# Reshaping a minibinder against HypA

The target is the hydrogenase maturation factor HypA from Bacillales, a protein that helps deliver nickel to hydrogenases. The site considered here spans a helix, the loop after it and the neighbouring β-strands.

Target sequence: MHELALMGDILSLVRRDARKRNFSTIERIEVVVGELSNVLPGALDMAFEIYKRRGEEMLDPEAELVIVREEARARCTVCGREYAPERLIALCPHCNMPSGMIVSGETFCVRSYEGR

Starting minibinder, 84 residues: GAVLEVTVPKDPNLTPREVMQRIKAALLENAGVDAMTAFFDRDPGGKRADYAFKLPDDADEDAVEAVADRLKDRFPGLEYEIEN

All structures and changes in binding described here come from computation, not from experiment. Each variant is compared with the reference, the best design so far, and its substitutions carry forward only if it becomes the new reference. The first reference is the starting design, which cannot be placed on the target with confidence.

## 1. What does P44L do?

P44L is predicted to be harmful. Leucine replaces a rigid proline in a binder loop, but neither version has a reliable position on the target, so contacts cannot explain the result.

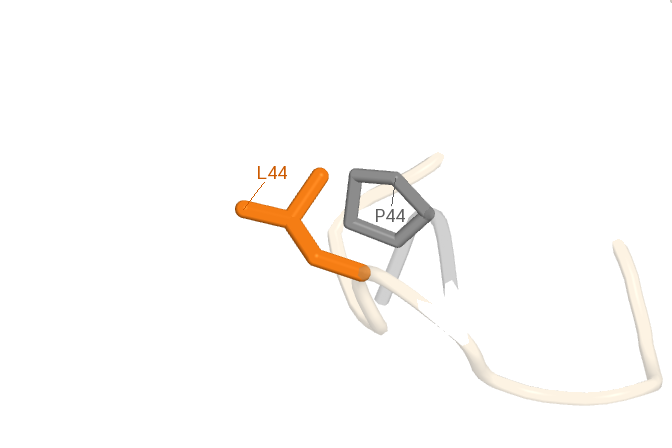
P44L, with the old binder laid onto the new pose, the old side chain gray and the new one orange; target residues, blue in close-ups, are too distant to be drawn. Only one of the repeated predictions is pictured each time, with dashes for its possible hydrogen bonds; the text counts only contacts that most of the models share.

## 2. How does K54N fare?

K54N is superior by the score and becomes the reference. The previously uncertain pose is now defined, with N54, on the binder's third strand, hydrogen bonding to target D17 and R21. An amide both donates and accepts hydrogen bonds, which may suit this oppositely charged pair better than a lysine that R21 would repel.

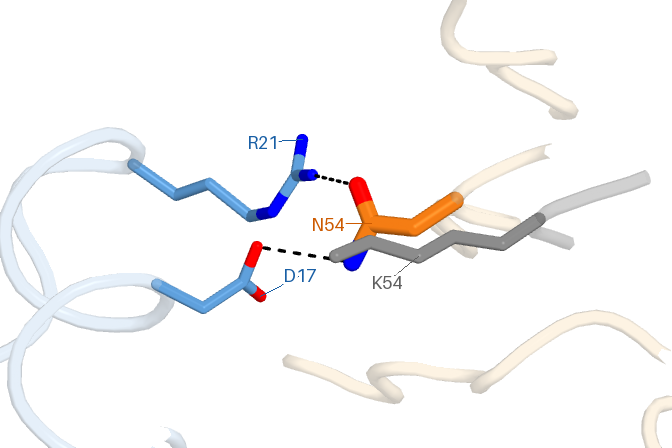
K54N with target D17 and R21.

## 3. What follows from R17D?

R17D is inferior by the score. In the reference, R17 on the binder's first helix forms a salt bridge with target E114 and lies against both E114 and R28, despite the latter's positive charge. The variant adopts a different pose, with its aspartate near the similarly negative target E70. Trading an attraction for a repulsion probably contributes.

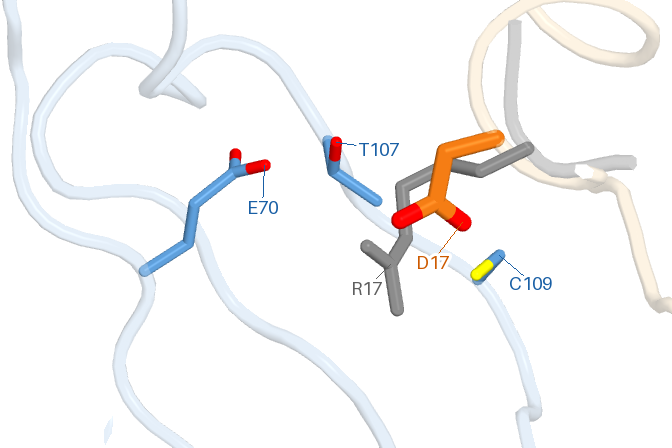
R17D, with the old binder laid onto the new pose, beside target E70, T107 and C109.

## 4. Does R42K make a difference?

R42K is predicted to be harmless but brings no clear gain, so the reference keeps arginine. This binder loop residue only grazes target R21 and F23, whereas lysine hydrogen bonds to the backbone of target N22. Both side chains are long and positive, which may make them interchangeable here.

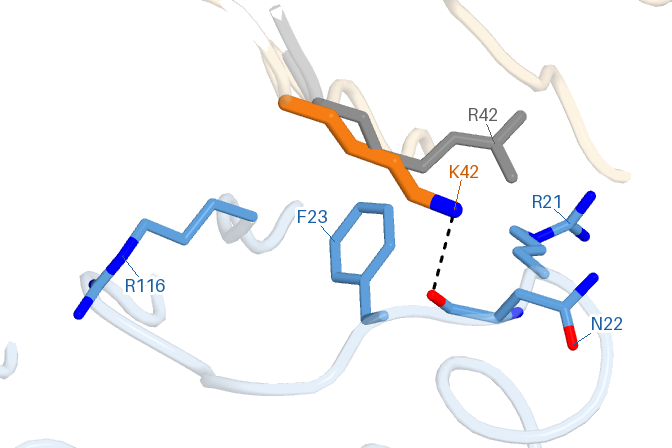
R42K with target R21, N22, F23 and R116.

## 5. What happens with A35I?

A35I is predicted to be very harmful. The binder's loop alanine makes only glancing contact with target R111, yet isoleucine leaves the design without a dependable pose. The loop may lack room for a branched side chain, though so light a contact does not establish the cause.

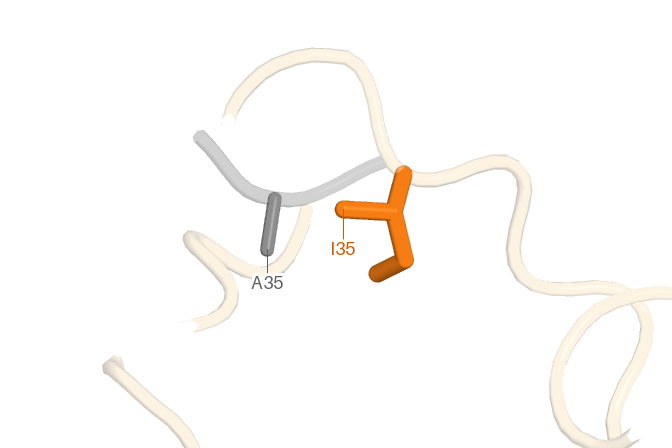
A35I, with no target residue near enough to draw.

## 6. How does R17A compare with the reference?

By the score, R17A is inferior. Alanine can neither form the salt bridge to target E114 nor reproduce arginine's packing against target R28 and E114, and the pose becomes uncertain. Since neutral and acidic replacements both fall short, arginine itself seems to contribute.

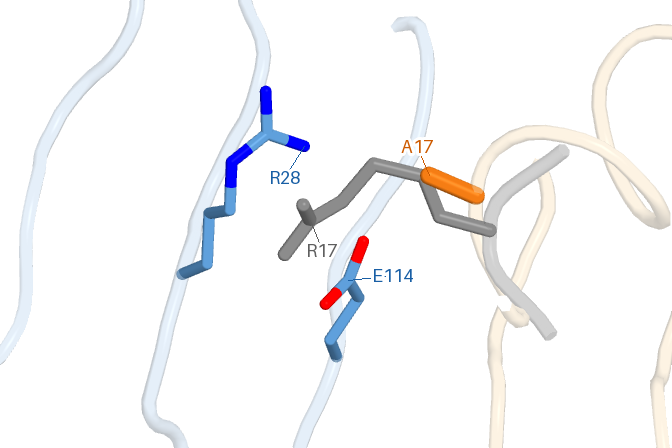
R17A laid onto the earlier design's pose, with target R28 and E114.

## 7. What is the effect of R42L?

R42L is predicted to be harmful. Arginine brushes target R21 and F23, while the leucine variant has no trustworthy placement. Given that lysine is tolerated, the loop may need positive charge or a long, polar-tipped side chain here.

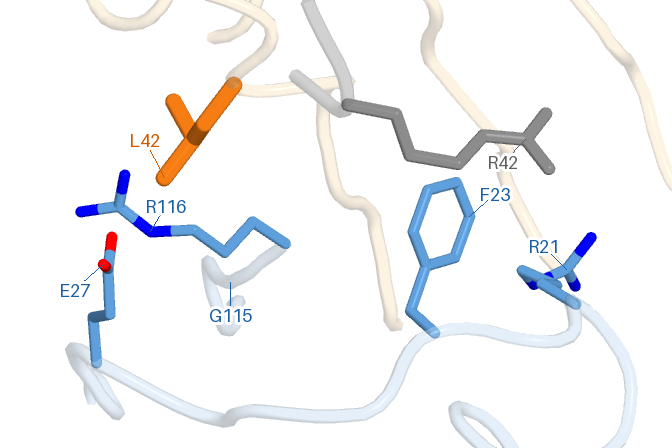
R42L laid onto the earlier design's pose, with target R21, F23, E27, G115 and R116.

## 8. What do F39R and R42T do together?

With F39R and R42T, the variant is far inferior by the score. F39, on the binder's second strand, pairs its backbone with target Y113 and G115 and rests against E114, while binder R42 lightly touches target R21 and F23. After the substitutions, no pose is convincing. Disturbed strand pairing is plausible, but the blame cannot be divided between them.

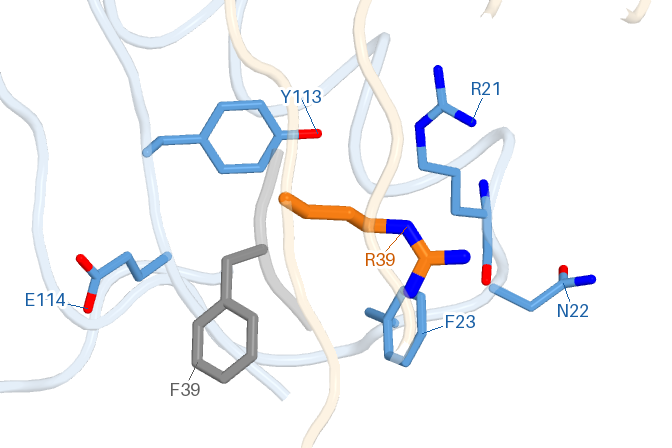
F39R laid onto the earlier design's pose, with target R21, N22, F23, Y113 and E114.

## 9. Where does D41L lead?

D41L is predicted to be strongly harmful. Binder D41, in the loop just after the second strand, makes a backbone hydrogen bond with target G115, and with leucine the binder can no longer be placed reliably. Leucine has the same backbone groups, so the aspartate side chain may matter indirectly, perhaps by shaping the loop.

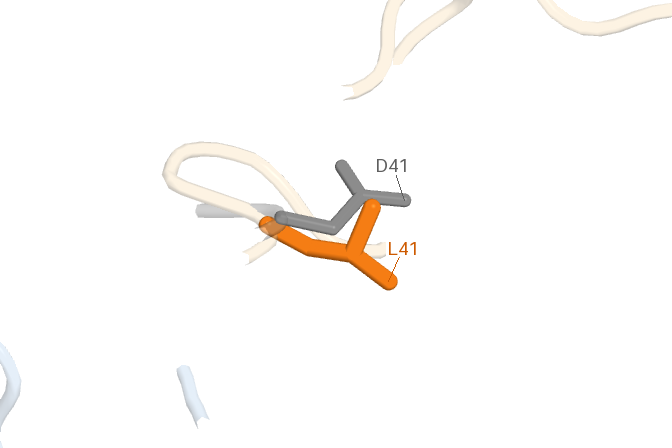
D41L, with no target residue close enough to show.

## 10. How does A38V turn out?

A38V is inferior by the score. Alanine on the binder's second strand sits against target Y113, and valine reaches target R21 and F23 as well. However, binder K24 loses its hydrogen bond to the backbone of target R111, and binder M36 loses contact with target L13 and D17. The added bulk appears to gain local packing by displacing other parts of the interface.

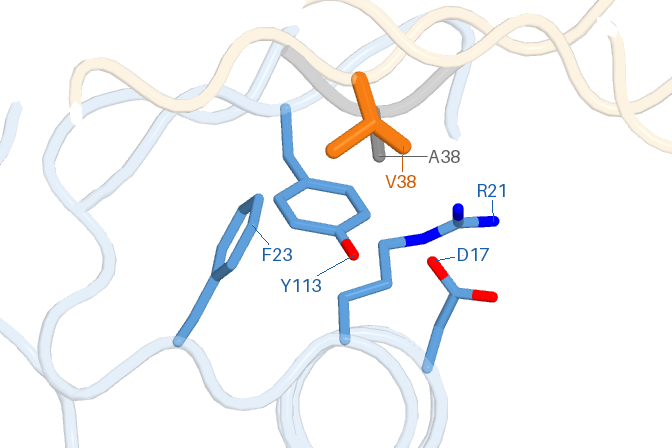
A38V with target D17, R21, F23 and Y113.

## 11. What comes of pairing V3D with F39L?

Together, V3D and F39L are far superior by the score, and both enter the reference. On the binder's first strand, valine scarcely reaches target R21, whereas aspartate forms salt bridges with target K20 and R21. Binder L39 retains phenylalanine's backbone bonds to target Y113 and G115 and its packing against E114. The new charge pairing is the more visible explanation, but neither substitution is tested alone.

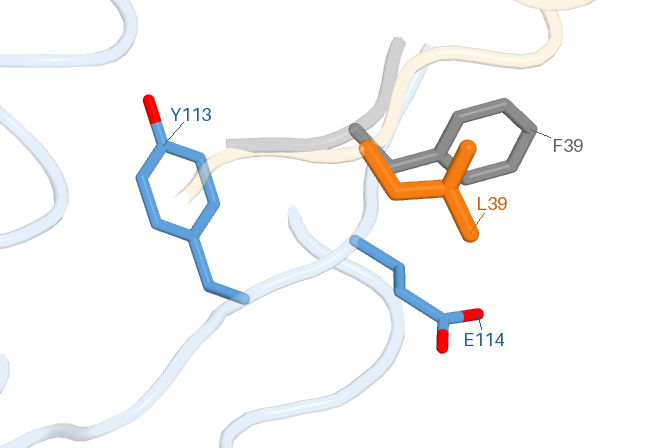
F39L with target Y113 and E114.

## 12. What about M36G with F40M?

The combination of M36G and F40M is predicted to be very harmful. In the reference, binder loop residue M36 nestles against target L13, D17 and V110, and second-strand F40 against target R21, F23 and Y113. The variant has no reliable pose. Glycine removes a hydrophobic side chain and methionine replaces an aromatic ring, so either or both could be responsible.

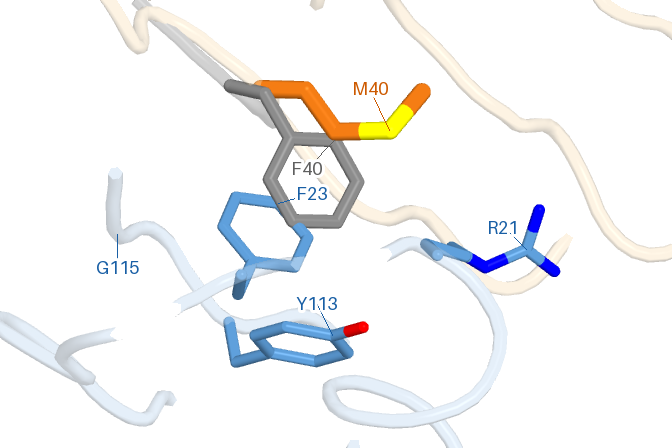
F40M with target R21, F23, Y113 and G115.

## 13. How does the design respond to T37I?

T37I is inferior by the score. Both residues, on the binder's second strand, make the same backbone hydrogen bonds with target R111 and Y113, so the contacts leave the result unexplained. Threonine's smaller size or its hydroxyl may matter.

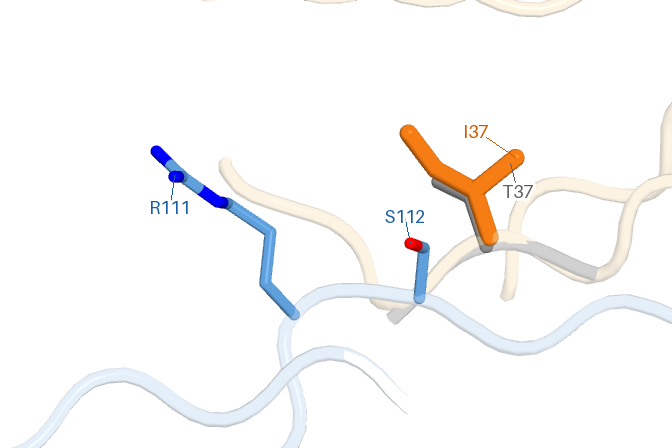
T37I with target R111 and S112.

## 14. What does F40D change?

F40D is predicted to be helpful and joins the reference. Where phenylalanine touches target R21, F23 and Y113, aspartate touches only F23. Elsewhere, binder Q21 gains a hydrogen bond to target E30, but binder E5 loses a salt bridge with target R21, and binder D41 approaches the like charges of target E27 and E114. The binder may settle a little differently, although these mixed changes do not clearly account for the gain.

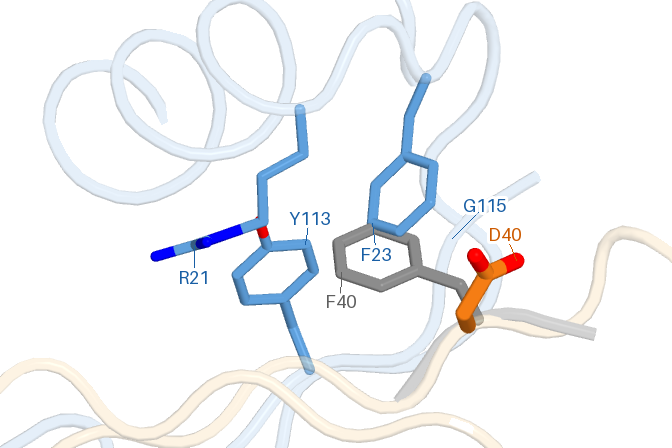
F40D with target R21, F23, Y113 and G115.

## 15. How does T37H fare?

By the score, T37H is far inferior. Histidine keeps the backbone pairing with target R111 and Y113 and adds a hydrogen bond to R111's backbone, while binder M36 gains contact with Y113. However, binder Q21 loses its bond to target E30, and binder K24 loses its bond to the R111 backbone and sits near that residue's positive charge. The larger ring may unsettle the binder helix's contacts.

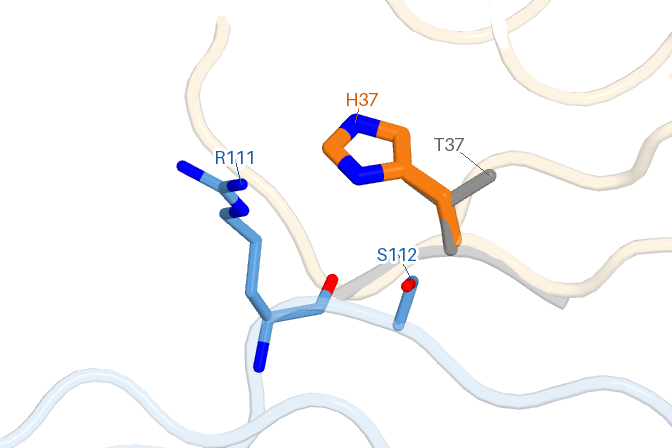
T37H with target R111 and S112.

## 16. What results from M20T plus M36W?

M20T with M36W is predicted to be harmful. M20 on the binder's first helix leans on target S112, whereas threonine makes no lasting contact. Tryptophan keeps M36's contacts with target L13, D17 and V110 and adds R111 and Y113.

Binder E5 regains its salt bridge with target R21 and binder D41 moves clear of target E114, but binder Q21 and K24 lose their hydrogen bonds to the target. Losses along the helix may outweigh the gains, though neither substitution is isolated.

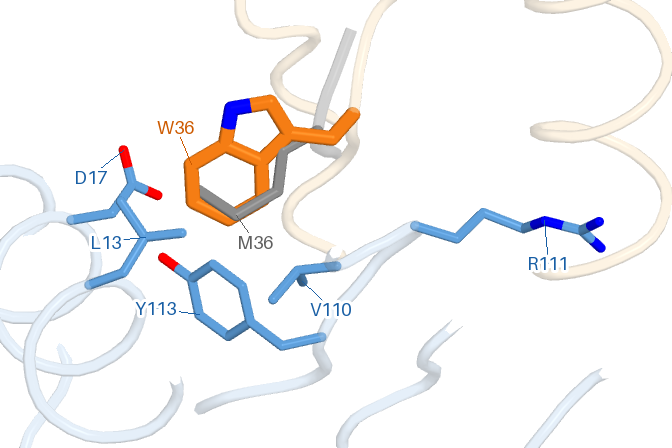
M36W with target L13, D17, V110, R111 and Y113.

## 17. What happens with T37N?

T37N is inferior by the score. Asparagine preserves the backbone bonds to target R111 and Y113 and adds contact with S112, and binder M36 reaches Y113. Hydrogen bonds disappear between binder Q21 and target E30, and between binder N54 and target R21. With hydrophobic and polar replacements both falling short, threonine's compact shape seems to count for more than polarity alone.

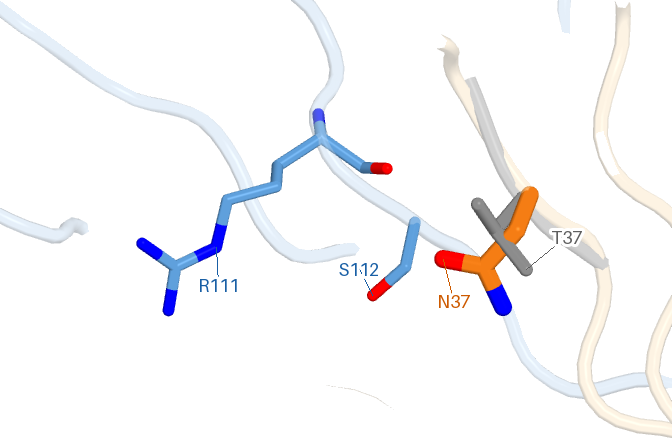
T37N with target R111 and S112.

## 18. What does R42I do?

R42I is predicted to be harmful. In the current reference, binder R42 hydrogen bonds to the backbones of target R21 and N22 and lies against F23 and R116. Isoleucine, lacking a polar tip, keeps only the R116 contact, which probably explains much of the decline.

Binder A38 gains contact with target F23 and binder D41 leaves target E114, but the bonds from binder Q21 to target E30 and from binder N54 to target D17 are lost.

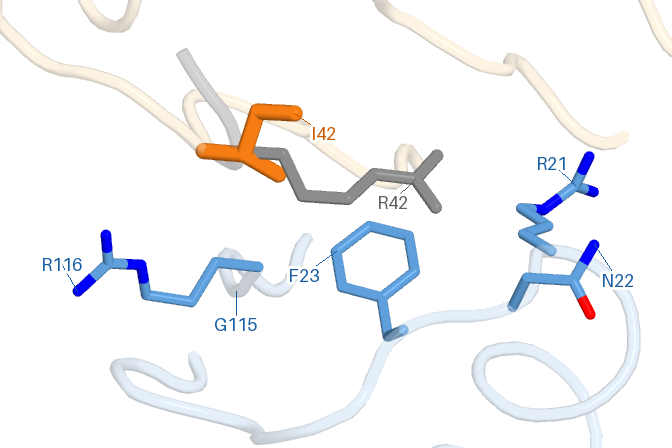
R42I with target R21, N22, F23, G115 and R116.

## 19. How does L39V compare?

L39V is about level by the score, so leucine stays. Valine maintains the backbone bonds to target Y113 and G115 and the packing against E114, suggesting that this position accepts hydrophobic side chains of different sizes. Binder Q21 and N54 lose their bonds to target E30 and D17, respectively, so neither bond appears indispensable.

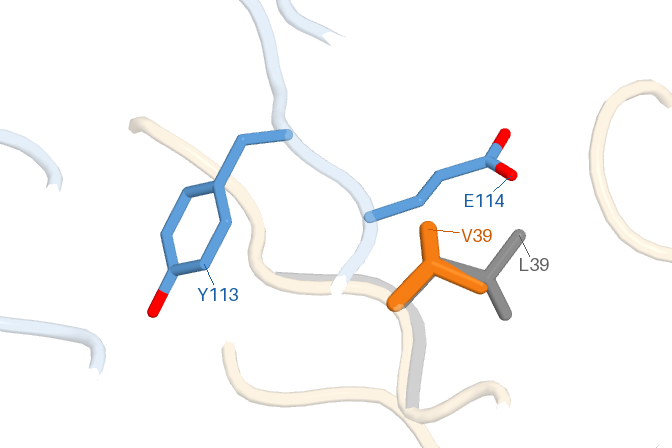
L39V with target Y113 and E114.

## What does this target want from a binder?

The best design carries V3D, F39L, F40D and K54N. It is far superior to the start by the score, and its interface is predicted with confidence.

Final sequence: GADLEVTVPKDPNLTPREVMQRIKAALLENAGVDAMTALDDRDPGGKRADYAFNLPDDADEDAVEAVADRLKDRFPGLEYEIEN

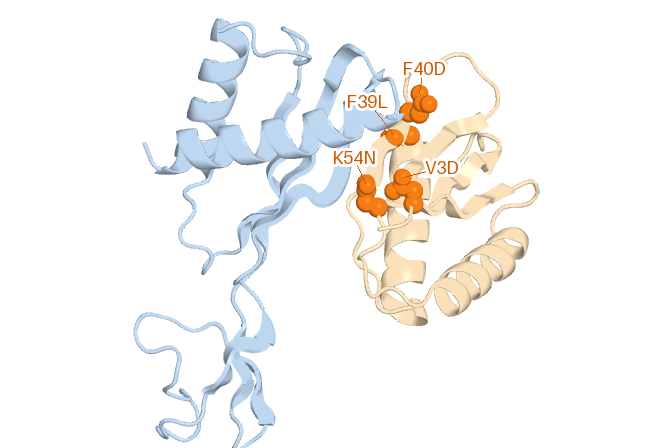
The final complex, with the target pale blue, the binder pale orange and side chains that differ from the start as orange spheres.

The predictions favor a binder whose backbone, at positions 37, 39 and 41, pairs with target R111, Y113 and G115. Along this stretch they prefer threonine at 37, a small alanine at 38, a hydrophobic residue such as leucine or valine at 39, and aspartates at 40 and 41. Binder M36 covers target L13 and V110, and binder M20 meets target S112, though neither is tested alone.

Around that strand, they favor complementary polar groups: asparagine at binder position 54 for target D17 and R21, arginine at 17 for target E114, and a long, positive side chain at 42 for the backbone around target N22. Aspartate at binder position 3, facing target K20 and R21, probably helps too.

They disfavor extra bulk at binder positions 35, 37 and 38, leucine at 41, hydrophobic replacements at 42, and alanine or aspartate at 17. Added local contacts do not by themselves improve predicted binding, so each substitution is best judged by what happens across the whole interface.